Client: My target is an SMI1 / KNR4 family protein. The site mixes acidic side chains, exposed backbone and hydrophobic patches, so a binder has to cover the greasy parts without leaving polar groups unpaired.

The target sequence is: MEKSTIEKINDFFANNMIAKGTPSNLDEIAHAEKELGIKFDKDYVYFLLNFGGSLIKNKEIYGLHNSELMGEDSIISLTKRFREEGNEHLDWLIIGTDYAGNPIGISKEGKVLLQDYDNGELNVLAESFEDYILK

The starting minibinder, of 86 residues, is: EIMLVFDIIMNGLVATHDEIANMPRSGEKLTRFQELRETYIKVKAAEETALKGIKKKEIRWKLKKYINMAQVLIELAEEEIADLQQ

Backbone model:
Amino acid sequence: MEKSTIEKINDFFANNMIAKGTPSNLDEIAHAEKELGIKFDKDYVYFLLNFGGSLIKNKEIYGLHNSELMGEDSIISLTKRFREEGNEHLDWLIIGTDYAGNPIGISKEGKVLLQDYDNGELNVLAESFEDYILK
Amino acid sequence: EIMLVFDIIMNGLVATHDEIANMPRSGEKLTRFQELRETYIKVKAAEETALKGIKKKEIRWKLKKYINMAQVLIELAEEEIADLQQ
Repeated sequence: MEKSTIEKINDFFANNMIAKGTPSNLDEIAHAEKELGIKFDKDYVYFLLNFGGSLIKNKEIYGLHNSELMGEDSIISLTKRFREEGNEHLDWLIIGTDYAGNPIGISKEGKVLLQDYDNGELNVLAESFEDYILK
Repeated sequence: EIMLVFDIIMNGLVATHDEIANMPRSGEKLTRFQELRETYIKVKAAEETALKGIKKKEIRWKLKKYINMAQVLIELAEEEIADLQQ
């Protein structure tokens, strides 16, 4: 993740302290990867190690230890929930939802995707997790 | 749509909470948190009412998240008010 992006995230949380989560450690992340059978995106791993599940502007980005505002759901519970909803072999990591509860996740190729349940369309929201944060 | 309205409201409330939290200690800061707490209670009640009429599982899940967020914001505002009254 670029240094300028990291600085923007830090500046945001300096003025939005209630939106910031709690950092994870590498052992917790490795456990989550094993639990889900998914290798996590490197920029997303950096985000978990430094910030945790957080609200950034209008984006809910779930982690393993989230801001109090986001409740106790984790990327493990979110991804498993969407797998149980007819996507048993889903191999992208669910990191949040849109305003209507549609899943947003990171593909194996590192793209950020939205699954729109109303029309069945798969939308690319960003070409990378870093780009998604900056939007 | 009602969910887009709640999304805008919730994001605005979080931003307002942090704006007031960054104010220096004052009677104005106390008054603004007291007013904000009342707004959180009204928004939570509106979200709870909307939940009664919603059947779609994904929307119900999201609305329950908004209700929980409003409750946490109430509790955080109460902590700020108590601190300012010391």

Consultant: Every structure and binding effect we discuss is predicted by computation, not measured. The binder faces the site with helices 1 and 3. Each round makes replacements in the baseline, meaning the best binder so far.

Client: What does Lys62Thr do in helix 3?

Consultant: It comes out far behind in the prediction. Lysine forms a salt bridge with target Glu60, hydrogen-bonds to Thr97 and the Asp98 backbone, and lies against Tyr99 and Gly101. Threonine only grazes that region, probably lacking the reach and charge. Binder Lys65 switches to target Glu60, abandoning Asp73 and the Met70 backbone.

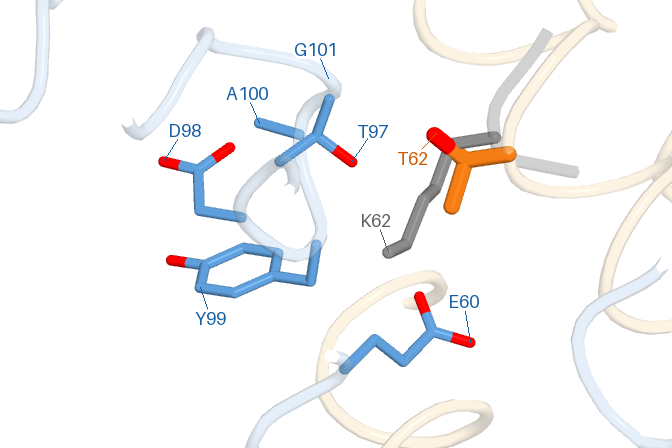
Lys62Thr, with the old side chain gray, the new one orange, and target residues including Glu60, Thr97 and Asp98 blue. The close-ups each come from a single predicted structure, whose polar contacts are dashed; the text goes by what most predictions agree on, which may be fewer bonds.

Client: And Leu4Glu + Val72Leu?

Consultant: The predicted effect is strongly negative. In the baseline, Leu4 rests on target Tyr99, and Val72 on target Glu68 and Leu69. The variant cannot be placed reliably, so neither replacement can be singled out.

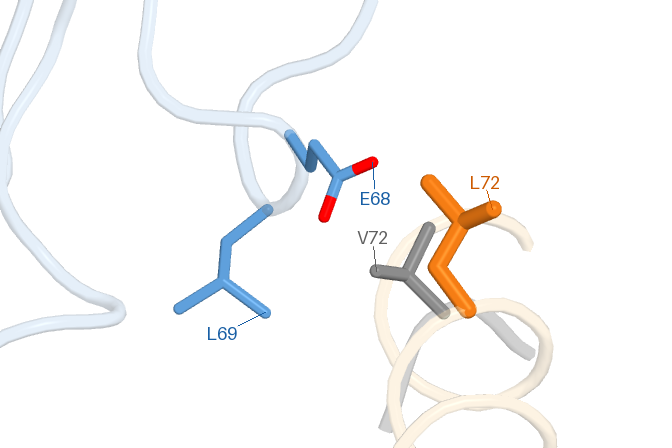
Val72Leu, overlaid on the baseline pose beside target Glu68 and Leu69.

Client: How about Leu73Ile in helix 3?

Consultant: It is expected to reduce affinity. Both isomers touch target Leu69, while binder Asp18 loses its hydrogen bond to the target's Met17 backbone. The local contacts don't explain the result.

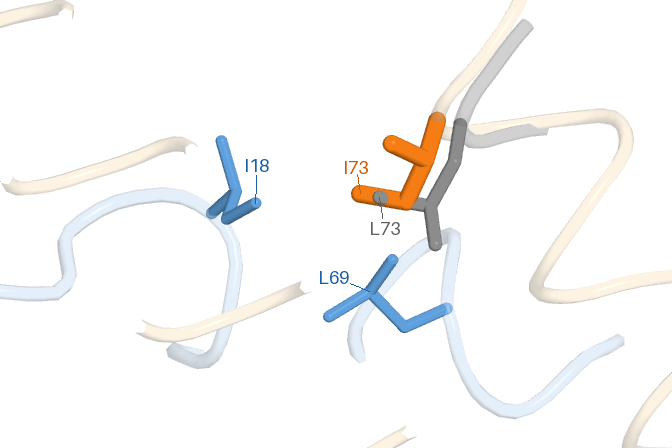
Leu73Ile with target Ile18 and Leu69.

Client: Leu76Phe, a turn further along?

Consultant: It comes out level in the prediction, so leucine stays. The ring keeps the contact with target Ile18 and also reaches Glu68, apparently without benefit.

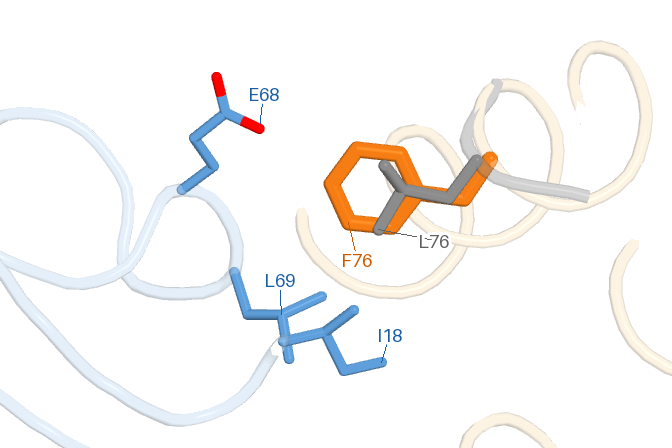
Leu76Phe with target Ile18, Glu68 and Leu69.

Client: What about Met3Trp, early in helix 1?

Consultant: A large drop in affinity is expected. Methionine only brushes target Tyr99, and with tryptophan no dependable binding arrangement emerges. The bulky ring may not fit there.

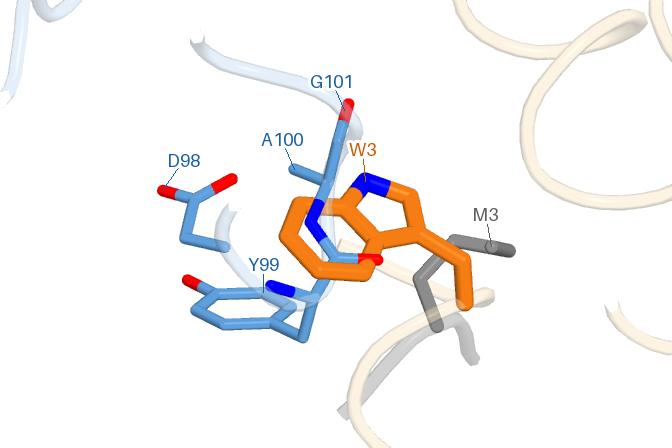
Met3Trp, superimposed on the baseline pose near target Tyr99 and Ala100.

Client: Asn68Gln + Val72Ile, both in helix 3?

Consultant: That pair falls far behind in the prediction. Asn68 skims target Glu68, Leu69 and Gly71, whereas glutamine finds no lasting partner. Isoleucine keeps valine's contacts, and binder Asp18 slips off target Asn15. These small shifts hardly explain so large a loss.

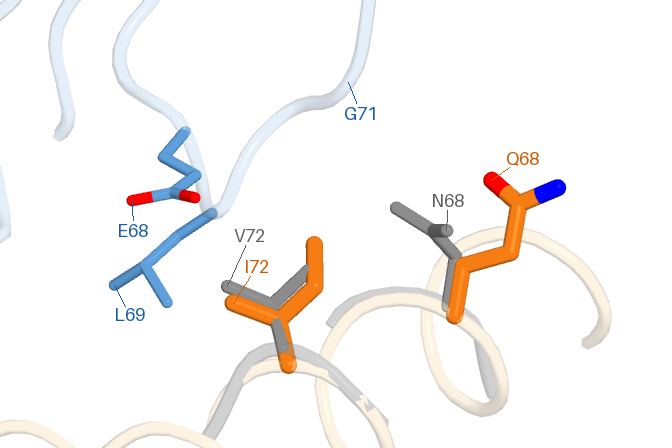
Asn68Gln + Val72Ile with target Glu68, Leu69 and Gly71.

Client: What happens with Asp18Tyr + Lys65Ile?

Consultant: It is expected to reduce affinity sharply. Tyrosine, in helix 1, still meets target Asn16 and Ile18 but loses Asn15 and the Met17 backbone bond. Lys65 rests on target Tyr62, bonds to the Met70 backbone and pairs with Asp73, while isoleucine touches only Gly71. Binder Val14 and His17 also leave target Ile18. Lost polar pairing is a plausible cause, though either replacement could be responsible.

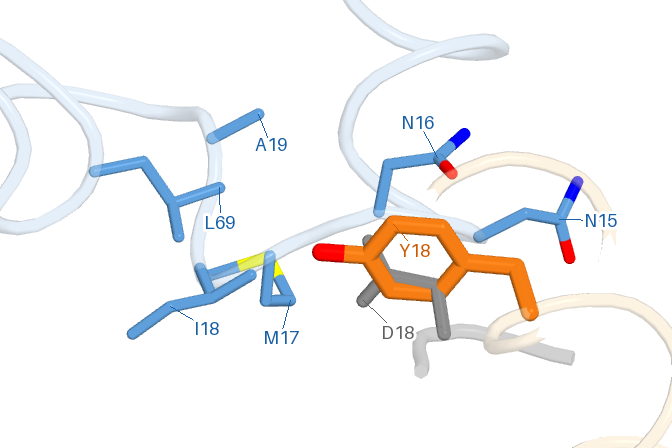
Asp18Tyr with target Asn15, Asn16, Met17 and Ile18.

Client: And Trp61Ala + Lys65Thr?

Consultant: The predicted effect is heavily negative. Trp61 spreads from helix 3 over target Leu78, Arg81 and Thr97, and alanine holds none of them. Threonine loses lysine's salt bridge and backbone bond. Both new side chains seem too short for these jobs.

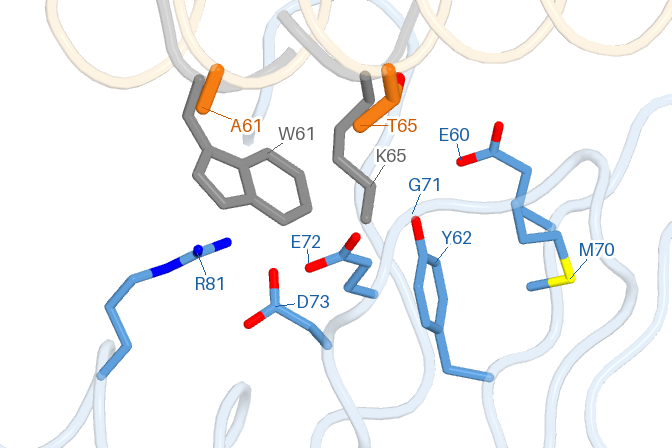
Trp61Ala + Lys65Thr with target Tyr62, Met70, Asp73 and Arg81.

Client: Tyr66Ile, on the same helix?

Consultant: It lands far behind in the prediction. Tyrosine has only a glancing contact with target Tyr99, and isoleucine has no stable one. However, binder Lys62 loses its bond to the target's Asp98 backbone, and binder Leu76 leaves target Ile18. The ring may help position other interface residues.

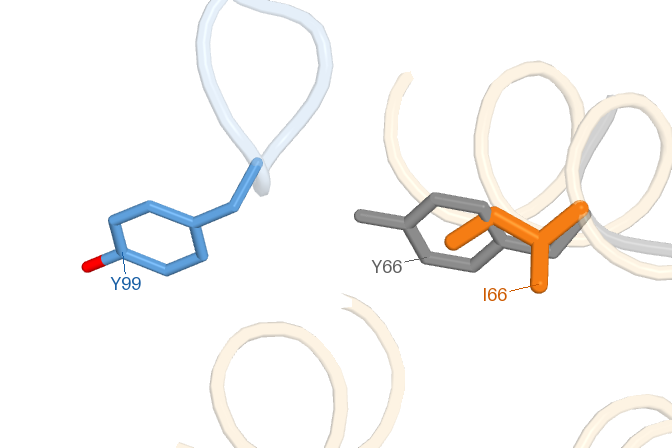
Tyr66Ile beside target Tyr99.

Client: How does Met69Tyr + Leu73Ser fare?

Consultant: Affinity is expected to fall steeply. Both original side chains sit against target Leu69, and the variant has no trustworthy placement. Trading a flexible hydrophobic pair for a rigid ring and a small polar group may spoil that fit.

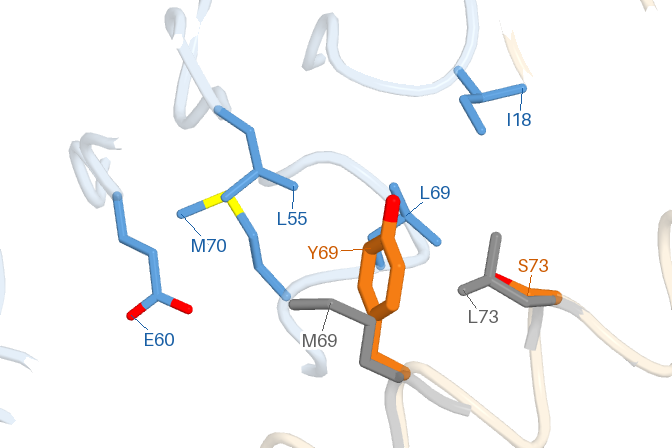
Met69Tyr + Leu73Ser, overlaid on the baseline pose near target Ile18, Leu55 and Leu69.

Client: What about Glu58Asn, near the start of helix 3?

Consultant: It comes out ahead in the prediction and becomes the baseline. Asparagine keeps the contact with target Gly101 and adds Tyr117. Binder Lys62 now also touches target Ala100, and binder Tyr66 hydrogen-bonds to the target's Tyr99 backbone. Removing a negative charge near an acidic surface plausibly lets the helix settle better.

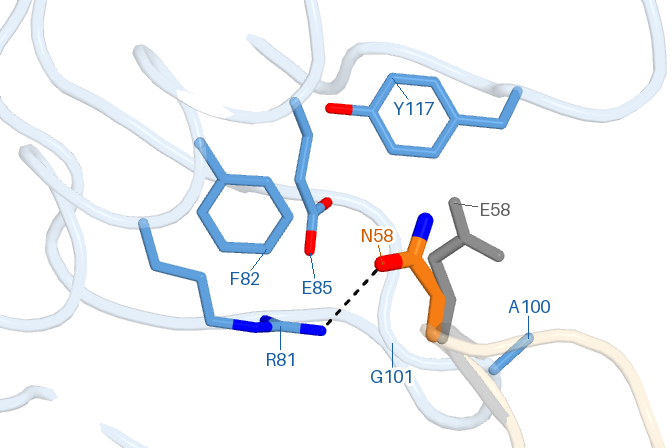
Glu58Asn with target Glu85, Ala100, Gly101 and Tyr117.

Client: On that baseline, Val14Lys + Val72Leu?

Consultant: The predicted effect is large and negative. Val14, in helix 1, covers target Ile18 and Leu69, but lysine merely grazes Leu55 and Leu69. Leucine keeps target Leu69 and loses Glu68, while binder His17 and Asp18 come off target Ile18. A charge probably suits this greasy patch poorly, but every pair that enlarges Val72 also fares badly, so the cause is unresolved.

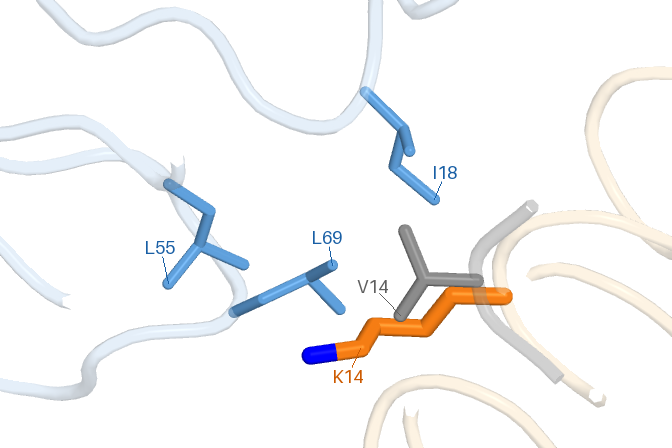
Val14Lys with target Ile18, Leu55 and Leu69.

Client: Asn22Gln, further along helix 1?

Consultant: The predicted effect is neutral, and asparagine stays. In this baseline it scarcely reaches target Asn15, while the longer glutamine hydrogen-bonds to that residue's backbone. Such a bond may gain little over bonding to water.

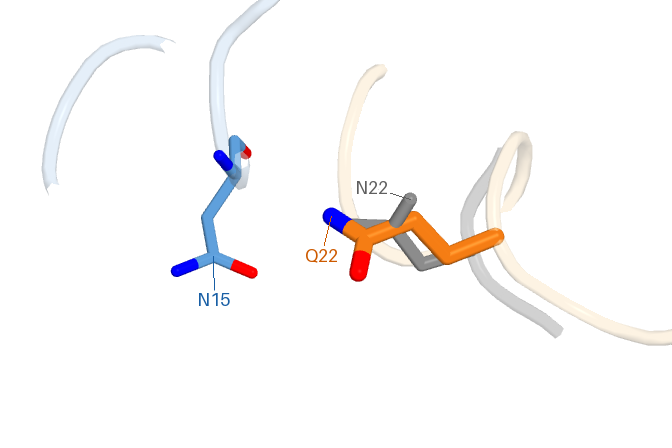
Asn22Gln beside target Asn15.

Client: And Trp61Gln + Lys65Tyr?

Consultant: It trails the baseline by a wide margin in the prediction. No reliable complex emerges, so the new contacts are unknown. Removing both the ring that covers target Leu78 and Arg81 and the charge that pairs with Asp73 is a likely explanation.

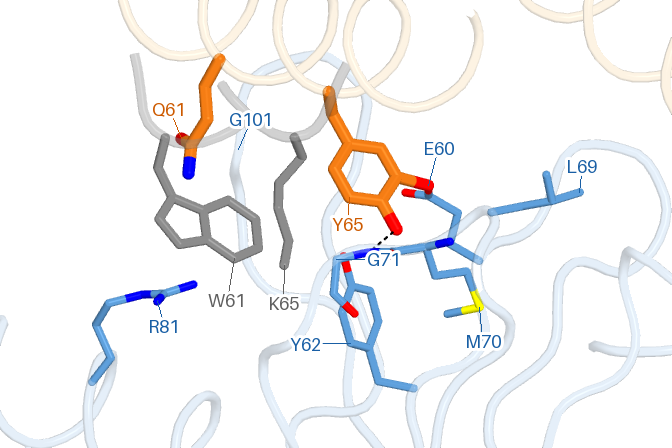
Trp61Gln + Lys65Tyr with target Glu60, Tyr62, Met70 and Arg81.

Client: What does Asp18Ser + Ile59His do?

Consultant: It is expected to enhance affinity, and both replacements join the baseline. Serine gives up aspartate's contacts with target Asn15, Met17 and Ile18 but hydrogen-bonds to Asn16. In helix 3, Ile59 only brushes target Ala100, whereas histidine sits against it and hydrogen-bonds to Asp118. Binder Met3 also gains target Ala100. The new bonds and the removal of another negative charge may all help, but this round cannot separate them.

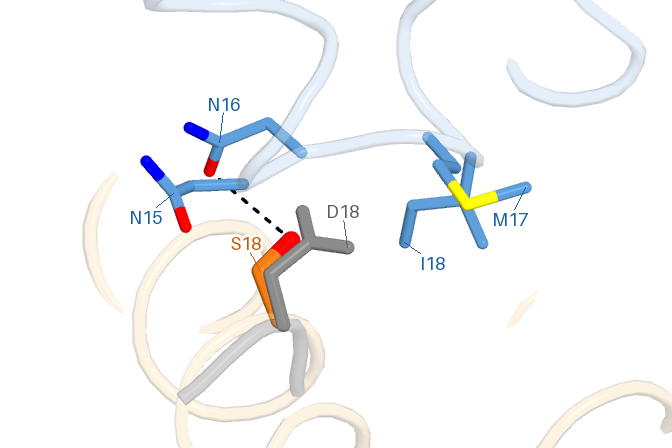
Asp18Ser with target Asn15, Asn16, Met17 and Ile18.

Client: How about Asn58Tyr?

Consultant: Predicted affinity is essentially unchanged, so asparagine remains. In this baseline it touches target Gly101 and hydrogen-bonds to Asn102 and the Ala100 backbone. Tyrosine lies on target Gly101, Asn102 and Tyr117 and bonds to Asp118, which loses its bond to binder His59. That looks like an even trade, and fits the idea that being uncharged matters more here than shape.

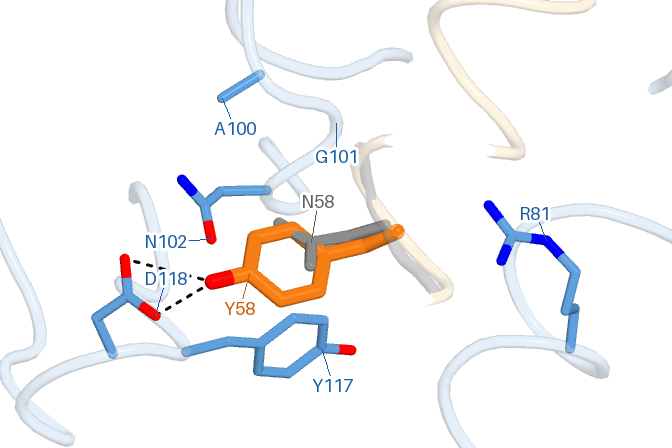
Asn58Tyr with target Gly101, Asn102, Tyr117 and Asp118.

Client: Which design is best overall?

Consultant: The one carrying Asp18Ser + Glu58Asn + Ile59His, which comes out far ahead of the start in the prediction and has a confidently modelled interface.

Its sequence is: EIMLVFDIIMNGLVATHSEIANMPRSGEKLTRFQELRETYIKVKAAEETALKGIKKKNHRWKLKKYINMAQVLIELAEEEIADLQQ

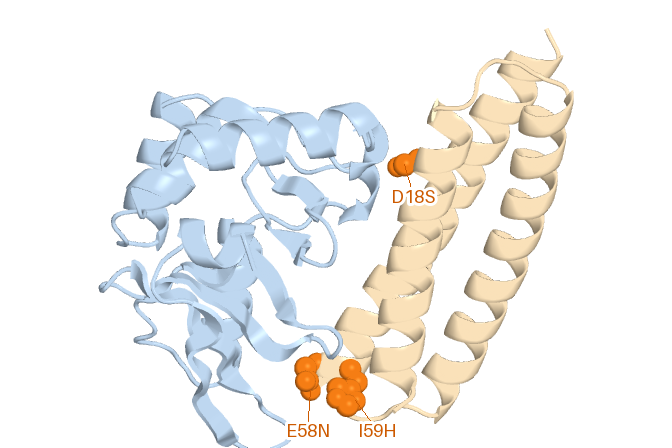
The whole complex, with the target pale blue, the binder pale orange, and binder Ser18, Asn58 and His59 as orange spheres.

Client: So what does this target want from a binder?

Consultant: The predictions favor long, positive side chains on helix 3, with Lys62 facing target Glu60 and Lys65 facing target Asp73, alongside aromatic Trp61 and Tyr66. Single replacements support Lys62 and Tyr66, while the case for Trp61 and Lys65 rests on pairs.

Around target Leu69, they favor keeping the binder's hydrophobic Val14, Met69, Val72 and Leu73, though only Leu73 is tested alone. They also favor an uncharged residue at binder position 58, and small, polar Ser18 together with hydrogen-bonding His59. Binder positions 22 and 76 tolerate a somewhat larger side chain without gain.

They argue against shortening those lysines, glutamate at binder position 58, tryptophan at position 3, and adding bulk or polarity against target Leu69.